Q: Which surface of the target does the binder cover? The target is a beta/gamma crystallin 'Greek key' domain-containing protein from jawed vertebrates.

Target sequence: MGHQYYLKRGEYPDYQSWFGFNDCIRSCHSIPQHHGNYRIRLYDTEDFRGQMKEYVNDCSNINESFHVHDVLSSNVLDGYWIFYEEPGFKGKQFFLRPGEYRKYSNWGSANSRVGSIRRIVDFY

Starting nanobody: QVQLVESGGGLVRTGGSLRLSCAASGSISHENFFKWYRQAPGLQREWIATILSHNLTFYASSVEGRFTGSRENEETVYLYLNNLEPEDTAVYYCEVVDLNLRRSYWGQGTQVTVSS

Predicted complex (target, then binder):
């Protein structure tokens, strides 16, 4: 328990440095943290018209961070993101590419619940 | 722990098709996604595709329209290689990224060889 290495950004500026690994069936490679490549805005109304909070990192509890009851639109400015209905990266999930989501049905949800959000690091 | 096994590679003529499979065994969290890469001899490894769900896959421009990724379940994905060209000759690798453990795992690869 607890012996596994979690993903961090390593040296991936070119793909050669990524791959010292032919025997790496059971080991992790670090995924480099990538600042500035992840940016999303959450809104408590449709069409980006209400209160807004911007995130550049994961957030495990949107209600505590943003202090709104509903997330009704979102604008993914950079990176790829996962929305979760519950805090702690739990519940139903939705994948968001960069772009505008003027209402929650645009990201596939049937409701306004967004309890947590996570960046999809190491997408490429 | 987690092991990935790629399969389905082989020798095929130009214009041919192959289906690659990637199967994870062992304990992997349900919060994961798969990627495909390839590496030709003497070249850098090239990202090909990221498979997030059964209907959400992203591709490198070099293979878009010819390759199709699909996800069968939390442990298995496929990569359909169509209209193959000699330049597609490479070892193809699968990677799974476990979002909860923040770890990635990958296999030893499967060889695809496309003859003229």
């Amino acid at each position: 328990m607890g012996h596994q290495y979690y993903l961090k950004r390593g040296e991936y500026p070119d793909y050669q440095s990524w791959f010292g690994f032919n025997d790496c069936i059971r080991s992790c490679h670090s995924i480099p943290q990538h600042h500035g490549n992840y940016r999303i805005r959450l809104y408590d109304t449709e069409d980006f018209r209400g209160q807004m909070k911007e995130y550049v990192n994961d957030c495990s509890n949107i209600n505590e961070s943003f202090h709104v009851h509903d997330v009704l639109s979102s604008n993914v400015l950079d990176g790829y993101w996962i929305f979760y209905e519950e805090p702690g990266f739990k519940g139903k999930q939705f994948f968001l590419r960069p772009g505008e989501y003027r209402k929650y049905s645009n990201w596939g949800s049937a409701n306004s619940r967004v309890g947590s959000i996570r960046r999809i690091v190491d997408f490429y | 722990q987690v092991q990935l096994v790629e399969s389905g590679g082989g020798l095929v003529r130009t214009g041919g098709s192959l289906r690659l499979s990637c199967a994870a065994s062992g304990s992997i969290s349900h919060e994961n996604f798969f990627k495909w890469y390839r590496q030709a001899p003497g070249l850098q490894r090239e990202w090909i595709a990221t498979i997030l769900s059964h209907n959400l896959t992203f591709y490198a421009s070099s293979v878009e329209g010819r390759f199709t990724g699909s996800r069968e379940n939390e442990e298995t994905v496929y990569l359909y290689l169509n209209n193959l060209e000699p330049e597609d000759t490479a070892v193809y690798y699968c990677e799974v990224v476990d979002l909860n453990l923040r770890r990635s795992y990958w296999g030893q690869g499967t060889q695809v060889t496309v003859s003229s």

A: It covers a strand face bearing the target's Tyr84, Phe95 and Arg118, along with the tail from Ile120 to Tyr124. Aromatic and aliphatic side chains offer packing surface there, while Arg118 and Asp122 supply charge. Numbering runs sequentially along each chain, without an antibody scheme. All structures and outcomes here are computed, and none is confirmed by experiment.

Q: Is the interaction likely to be reinforced by editing the binder's Ser53 to Thr?

A: Yes, likely reinforced. In CDR2, serine only grazes the target's Phe95, whereas threonine rests against it, probably through its added methyl group. The binder also shifts, gaining contacts with the target's N-terminus and Tyr124. This mutant becomes the parent sequence, the base for further edits.

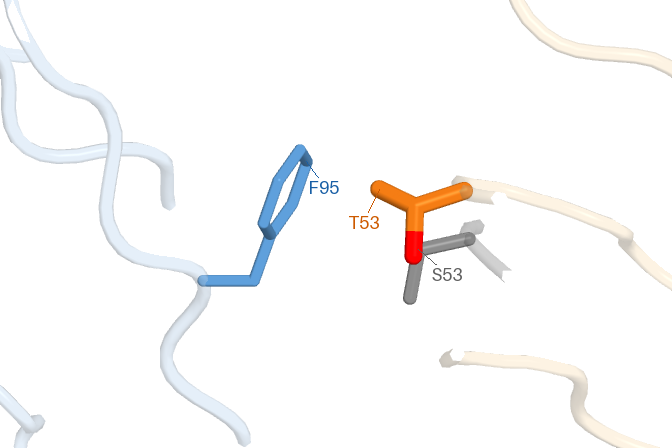
Ser53 to Thr beside the target's Phe95, with the old side chain gray, the new one orange and target residues blue. These views use one predicted model apiece and draw its polar contacts as dashes; the discussion ignores those that don't recur across predictions.

Q: Do Leu52 to Ile and Tyr59 to Ser make this a better binder?

A: No, a far worse one by prediction, with no reliable binding arrangement. Both sit in CDR2. Leu52 lies against the target's Phe95 and Ile120, while Tyr59 packs on its Gln4 and Tyr6 and pairs with the neighboring backbone. Losing that ring may be costly, but the edits cannot be separated here.

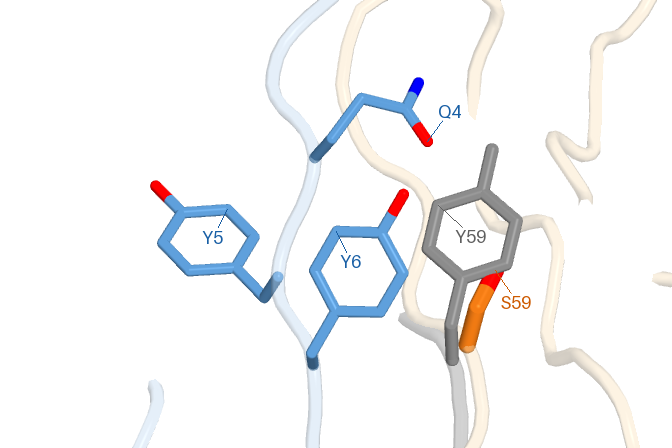
Tyr59 to Ser near the target's Gln4, Tyr5 and Tyr6.

Q: Is the effect of Thr50 to Ser and Thr53 to Asp on affinity positive, negative, or null?

A: Strongly negative in the prediction, which yields no dependable pose. In the parent, CDR2's Thr50 touches the target's Phe123 and hydrogen-bonds to its backbone. Serine gives up a methyl group there, and aspartate would bring charge to the target's Phe95 ring. Either could be responsible.

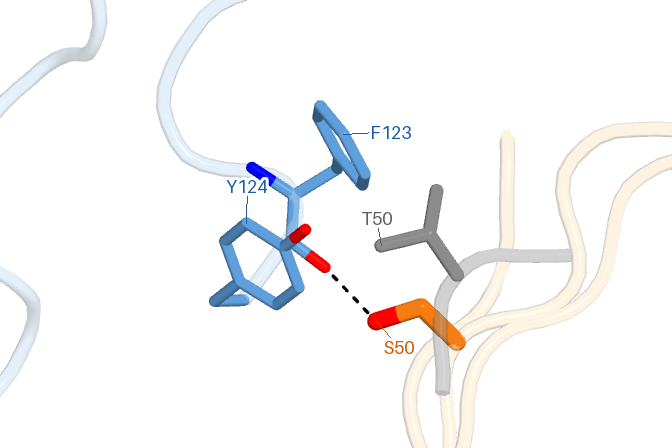
Thr50 to Ser near the target's Phe123 and Tyr124.

Q: Is Tyr59 to Asn likely to reinforce the interaction?

A: No, it is likely undermined. Asparagine just brushes the target's Tyr6, and the backbone pairing with Tyr5 and Leu7 disappears. The binder shifts, and its Glu31 loses hydrogen bonds to the target's Tyr84 and Gln93. The tyrosine ring seems to help hold this arrangement together.

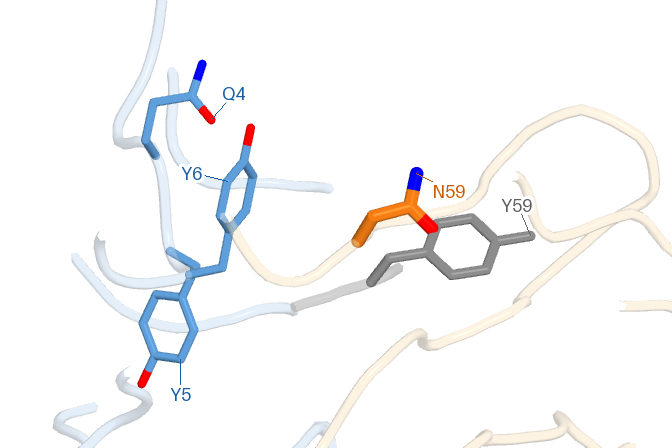
Tyr59 to Asn beside the target's Gln4, Tyr5 and Tyr6.

Q: Do Phe58 to Asp and Tyr59 to Ser give a better binder?

A: No, a much worse one is predicted, and its placement is uncertain. CDR2's Phe58 nestles against the target's Tyr5, Tyr80 and Phe123. These edits remove adjacent rings together, leaving their separate costs unknown.

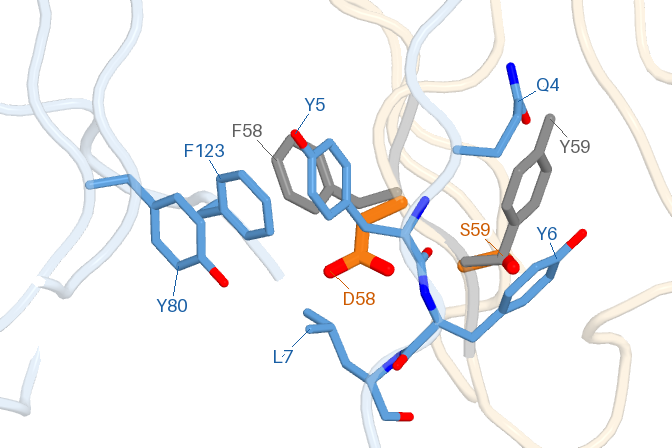
Phe58 to Asp and Tyr59 to Ser, overlaid on the parent's pose near the target's Gln4 to Leu7, Tyr80 and Phe123.

Q: What is the effect of Tyr59 to Asp on affinity?

A: Strongly negative, as modelled, with no credible pose. This edit stands alone, so position 59 matters in this parent. A short, charged side chain presumably cannot replace the ring's packing on the target's Gln4 and Tyr6.

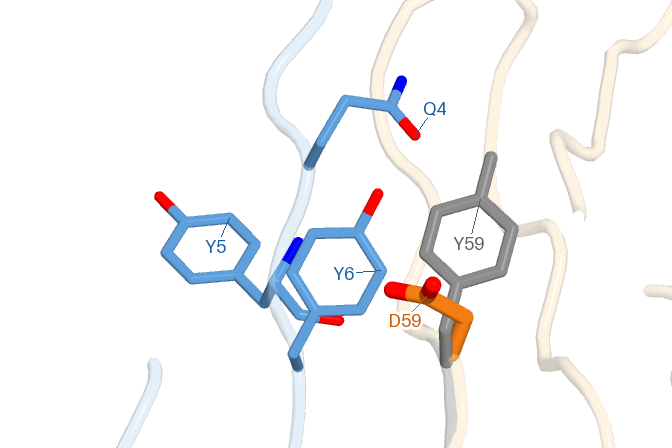
Tyr59 to Asp, overlaid on the parent's pose near the target's Gln4, Tyr5 and Tyr6.

Q: Is the interaction likely to be reinforced by Leu52 to Tyr and Leu99 to Pro?

A: No, likely badly undermined, with no trustworthy placement. Tyrosine may crowd the target's Phe95 and Ile120. In CDR3, Leu99 packs on the target's Arg118 and hydrogen-bonds to it through the backbone, which proline could distort. The parent stays as it is.

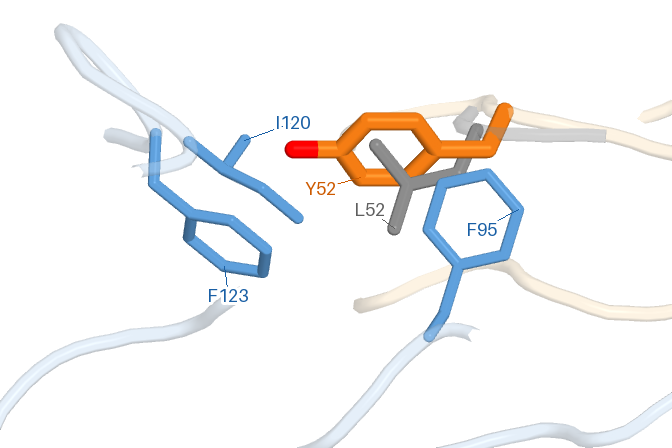
Leu52 to Tyr, overlaid on the parent's pose near the target's Phe95, Ile120 and Phe123.

Q: Do Phe33 to Leu and Tyr105 to Glu make it a better binder?

A: No, a far worse one in the prediction, which cannot place it with confidence. CDR1's Phe33 leans on the target's Ile120 and Phe123, and CDR3's Tyr105 on its Cys28. Both edits remove aromatic surface, and either loss might matter.

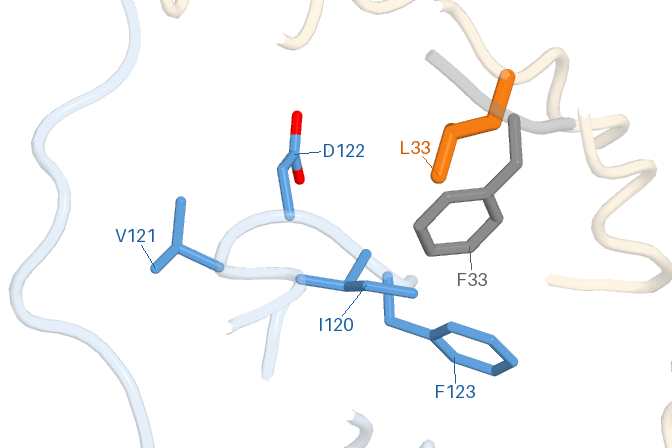
Phe33 to Leu beside the target's Ile120, Val121, Asp122 and Phe123.

Q: Is the effect of Glu31 to Thr and Ser104 to Asn positive, negative, or null?

A: Positive for predicted affinity. In CDR1, threonine keeps glutamate's hydrogen bonds to the target's Tyr84 and Gln93, so these apparently need no charge. In CDR3, position 104 trades backbone pairing with the target's His29 for a hydrogen bond to its Asp122. The pose shifts, adding a backbone bond from the binder's His30 to the target's Gln93 and shedding some N-terminal packing. Neither edit can claim the gain alone, and both enter the parent sequence.

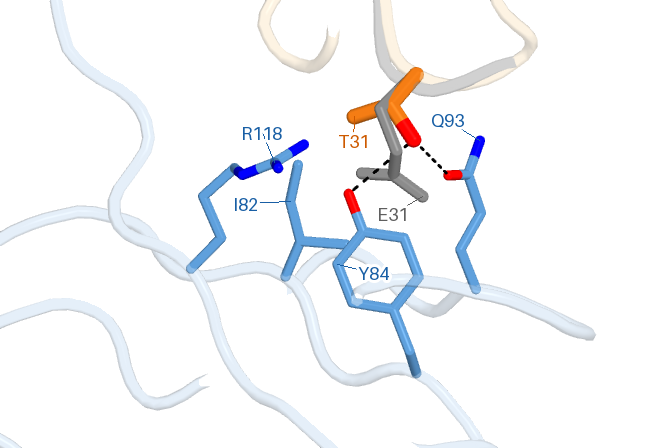
Glu31 to Thr near the target's Ile82, Tyr84, Gln93 and Arg118, with the old binder overlaid on the new pose.

Q: Are Lys35 to Met and Phe58 to Glu likely to reinforce the interaction?

A: No, they likely undermine it severely. CDR1's Lys35 forms a salt bridge with the target's Asp122 and hydrogen-bonds to the tail's backbone, roles methionine cannot fill. The binder adopts a different pose, with Met35 skimming the target's Cys24 and Ser27, and Glu58 on its Ser30 instead of Tyr80 and Phe123. Losing the lysine is a plausible cause, though it is not isolated.

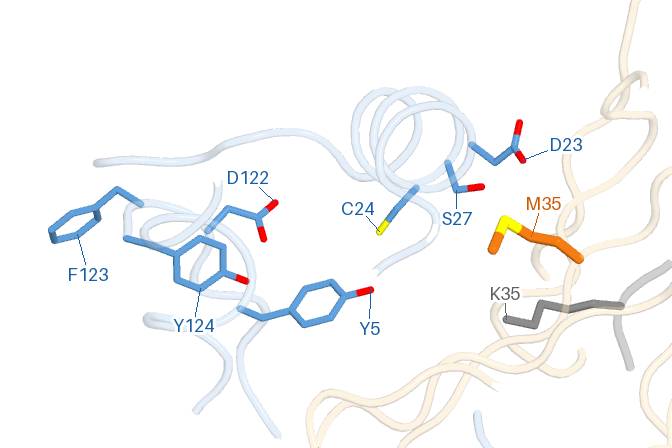
Lys35 to Met, shown with the target's Cys24, Ser27 and Asp122 to Tyr124.

Q: Does Leu56 to Asn make a better binder?

A: No, a far worse one is expected. In CDR2, leucine lies across the target's Phe95 and Arg97, but asparagine hardly reaches Arg97 and leaves Phe95. The binder's Asn104 also loses its bond to the target's Asp122 as the pose shifts. Asparagine seems unable to make up for the lost packing.

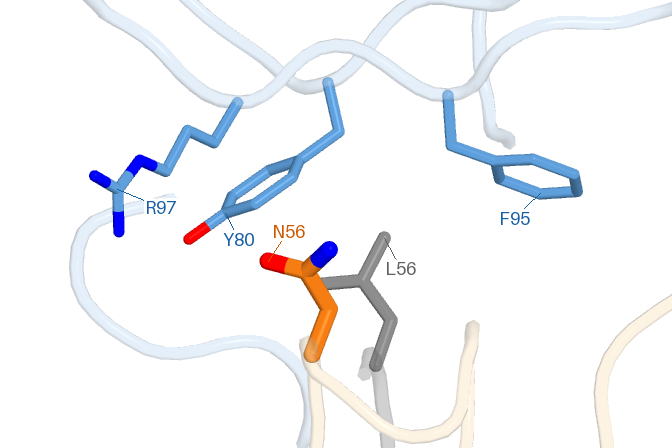
Leu56 to Asn near the target's Tyr80, Phe95 and Arg97.

Q: What effect do Leu52 to Ile and Phe58 to Asp have on affinity?

A: Essentially null by prediction, so the parent is kept. Isoleucine holds the target's Phe95 and Ile120 and adds Phe123. Aspartate leaves the target's Tyr80 but stays on Phe123 and hydrogen-bonds to Tyr124. Elsewhere, the bond from the binder's Asn104 is lost, so gains and losses may cancel. Each edit earlier fared badly alongside Tyr59 to Ser, which casts suspicion on that serine, although the parent has since changed.

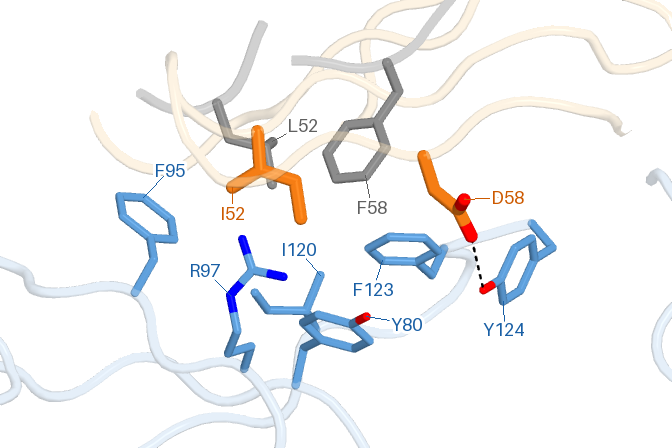
Leu52 to Ile and Phe58 to Asp among the target's Tyr80, Phe95, Ile120, Phe123 and Tyr124.

Q: Is the interaction likely to be reinforced by Thr31 to Ser and Leu52 to Met?

A: No, likely undermined by a wide margin. Yet serine keeps the bonds to the target's Tyr84 and Gln93, and methionine still touches its Phe95 and Ile120, now with Phe123 too. The pose shifts, but the contacts do not explain the drop.

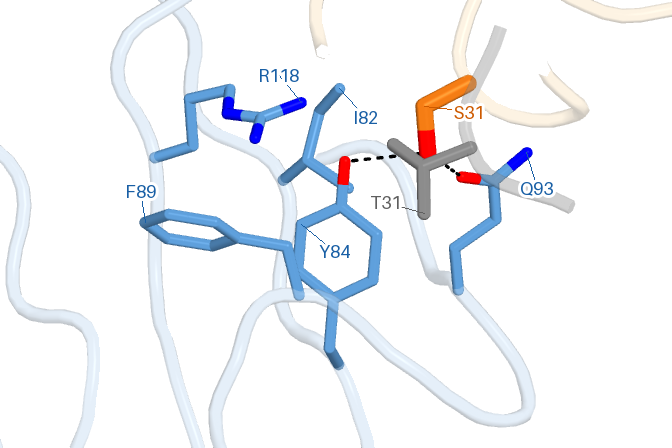
Thr31 to Ser near the target's Ile82, Tyr84, Gln93 and Arg118.

Q: Do Thr53 to Arg and Glu95 to Leu make this a better binder?

A: No, a much worse one is predicted, without a reliable pose. Replacing CDR3's Glu95 removes a negative charge near the target's Asp122, which might seem helpful. However, arginine puts a long, charged chain where threonine fits against the target's Phe95. Either edit could be the cause.

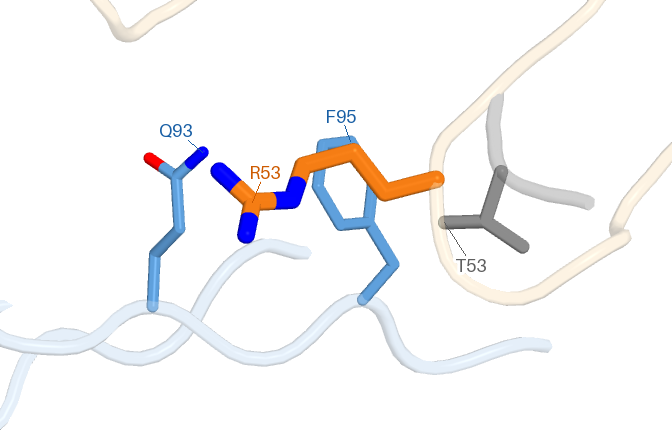
Thr53 to Arg, overlaid on the parent's pose near the target's Gln93 and Phe95.

Q: Is the effect of Phe58 to Trp positive, negative, or null?

A: Strongly negative for computed affinity, and no convincing pose emerges. Phenylalanine fits against the target's Tyr80 and Phe123. Tryptophan is also aromatic, but its fused rings are probably too bulky for that space.

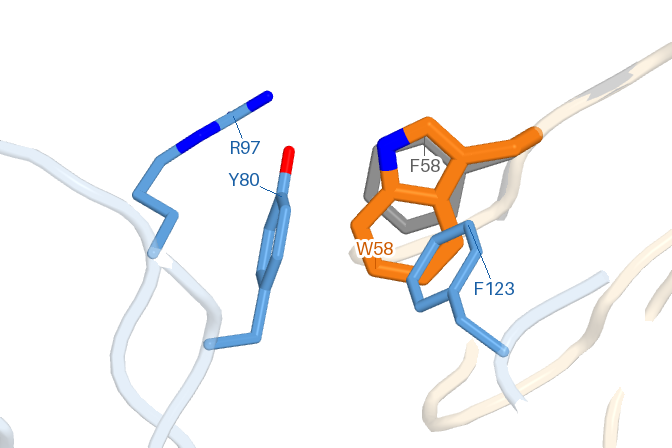
Phe58 to Trp, overlaid on the parent's pose near the target's Tyr80, Arg97 and Phe123.

Q: Are Leu52 to Gln, Phe58 to Leu and Asn104 to Tyr likely to reinforce the interaction?

A: No, they likely undermine it greatly, leaving the placement unresolved. Glutamine brings polarity to the target's Phe95 and Ile120, leucine removes the ring beside its Tyr80, and tyrosine replaces the amide bonded to its Asp122. Their shares of the loss are unknown.

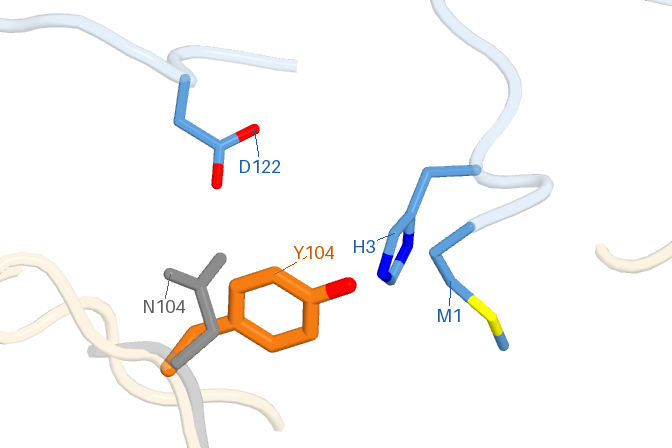
Asn104 to Tyr, overlaid on the parent's pose near the target's Met1, His3 and Asp122.

Q: Do Leu56 to Gln, Phe58 to Tyr and Asn104 to Arg make a better binder?

A: Yes, they are predicted to. Glutamine stays against the target's Phe95 and hydrogen-bonds to its backbone, perhaps because it reaches farther than asparagine. Tyrosine preserves the packing on the target's Tyr80 and Phe123, and arginine turns the hydrogen bond with its Asp122 into a salt bridge. The credit is shared, and all three edits are kept.

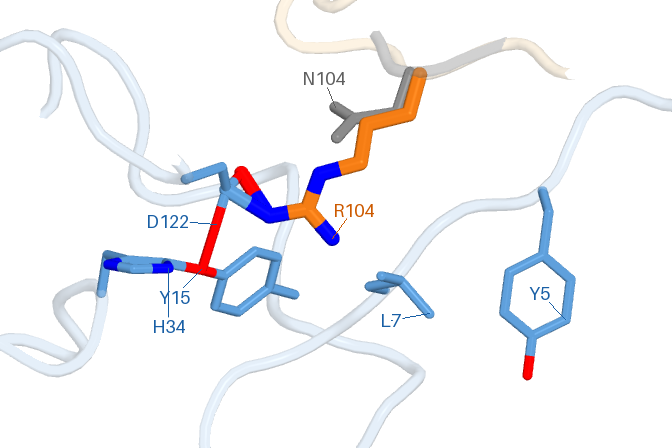
Asn104 to Arg with the target's His34 and Asp122, and the old binder overlaid on the new pose.

Q: Which design is best overall?

A: That mutant, with a confidently modelled interface and far better predicted binding than the start. It carries Thr31, Thr53, Gln56, Tyr58 and Arg104.

Final sequence: QVQLVESGGGLVRTGGSLRLSCAASGSISHTNFFKWYRQAPGLQREWIATILTHNQTYYASSVEGRFTGSRENEETVYLYLNNLEPEDTAVYYCEVVDLNLRRRYWGQGTQVTVSS

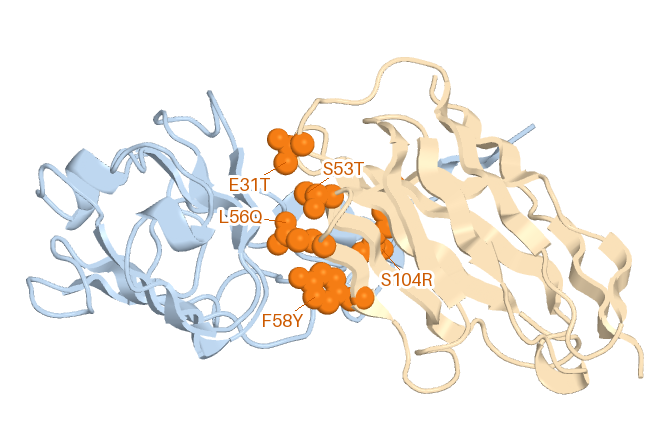
The final complex, with the target pale blue, the binder pale orange and side chains that differ from the start as orange spheres.

Q: What does this target want from a binder?

A: The predictions favor snug packing around the target's Phe95, Ile120 and Phe123, supplied by the binder's Phe33, Thr50, Leu52 and Thr53. Position 56 suits a side chain able to reach the target's Phe95, and position 58 suits phenylalanine or tyrosine against its Tyr80, though aspartate is tolerated in one combination.

Polar contacts surround this core. The binder's Thr31 bonds to the target's Tyr84 and Gln93, and its Asn100 to the target's Arg118. The target's tail is held by the binder's Lys35 and framework Tyr37 and Trp47, with Arg104 offering positive charge to the target's Asp122.

The predictions disfavor tryptophan at 58, asparagine at 56 and small polar replacements for Tyr59, although that tyrosine is not among the final contacts. Charge at 53 and loss of Lys35 also look risky, but appear only alongside other edits.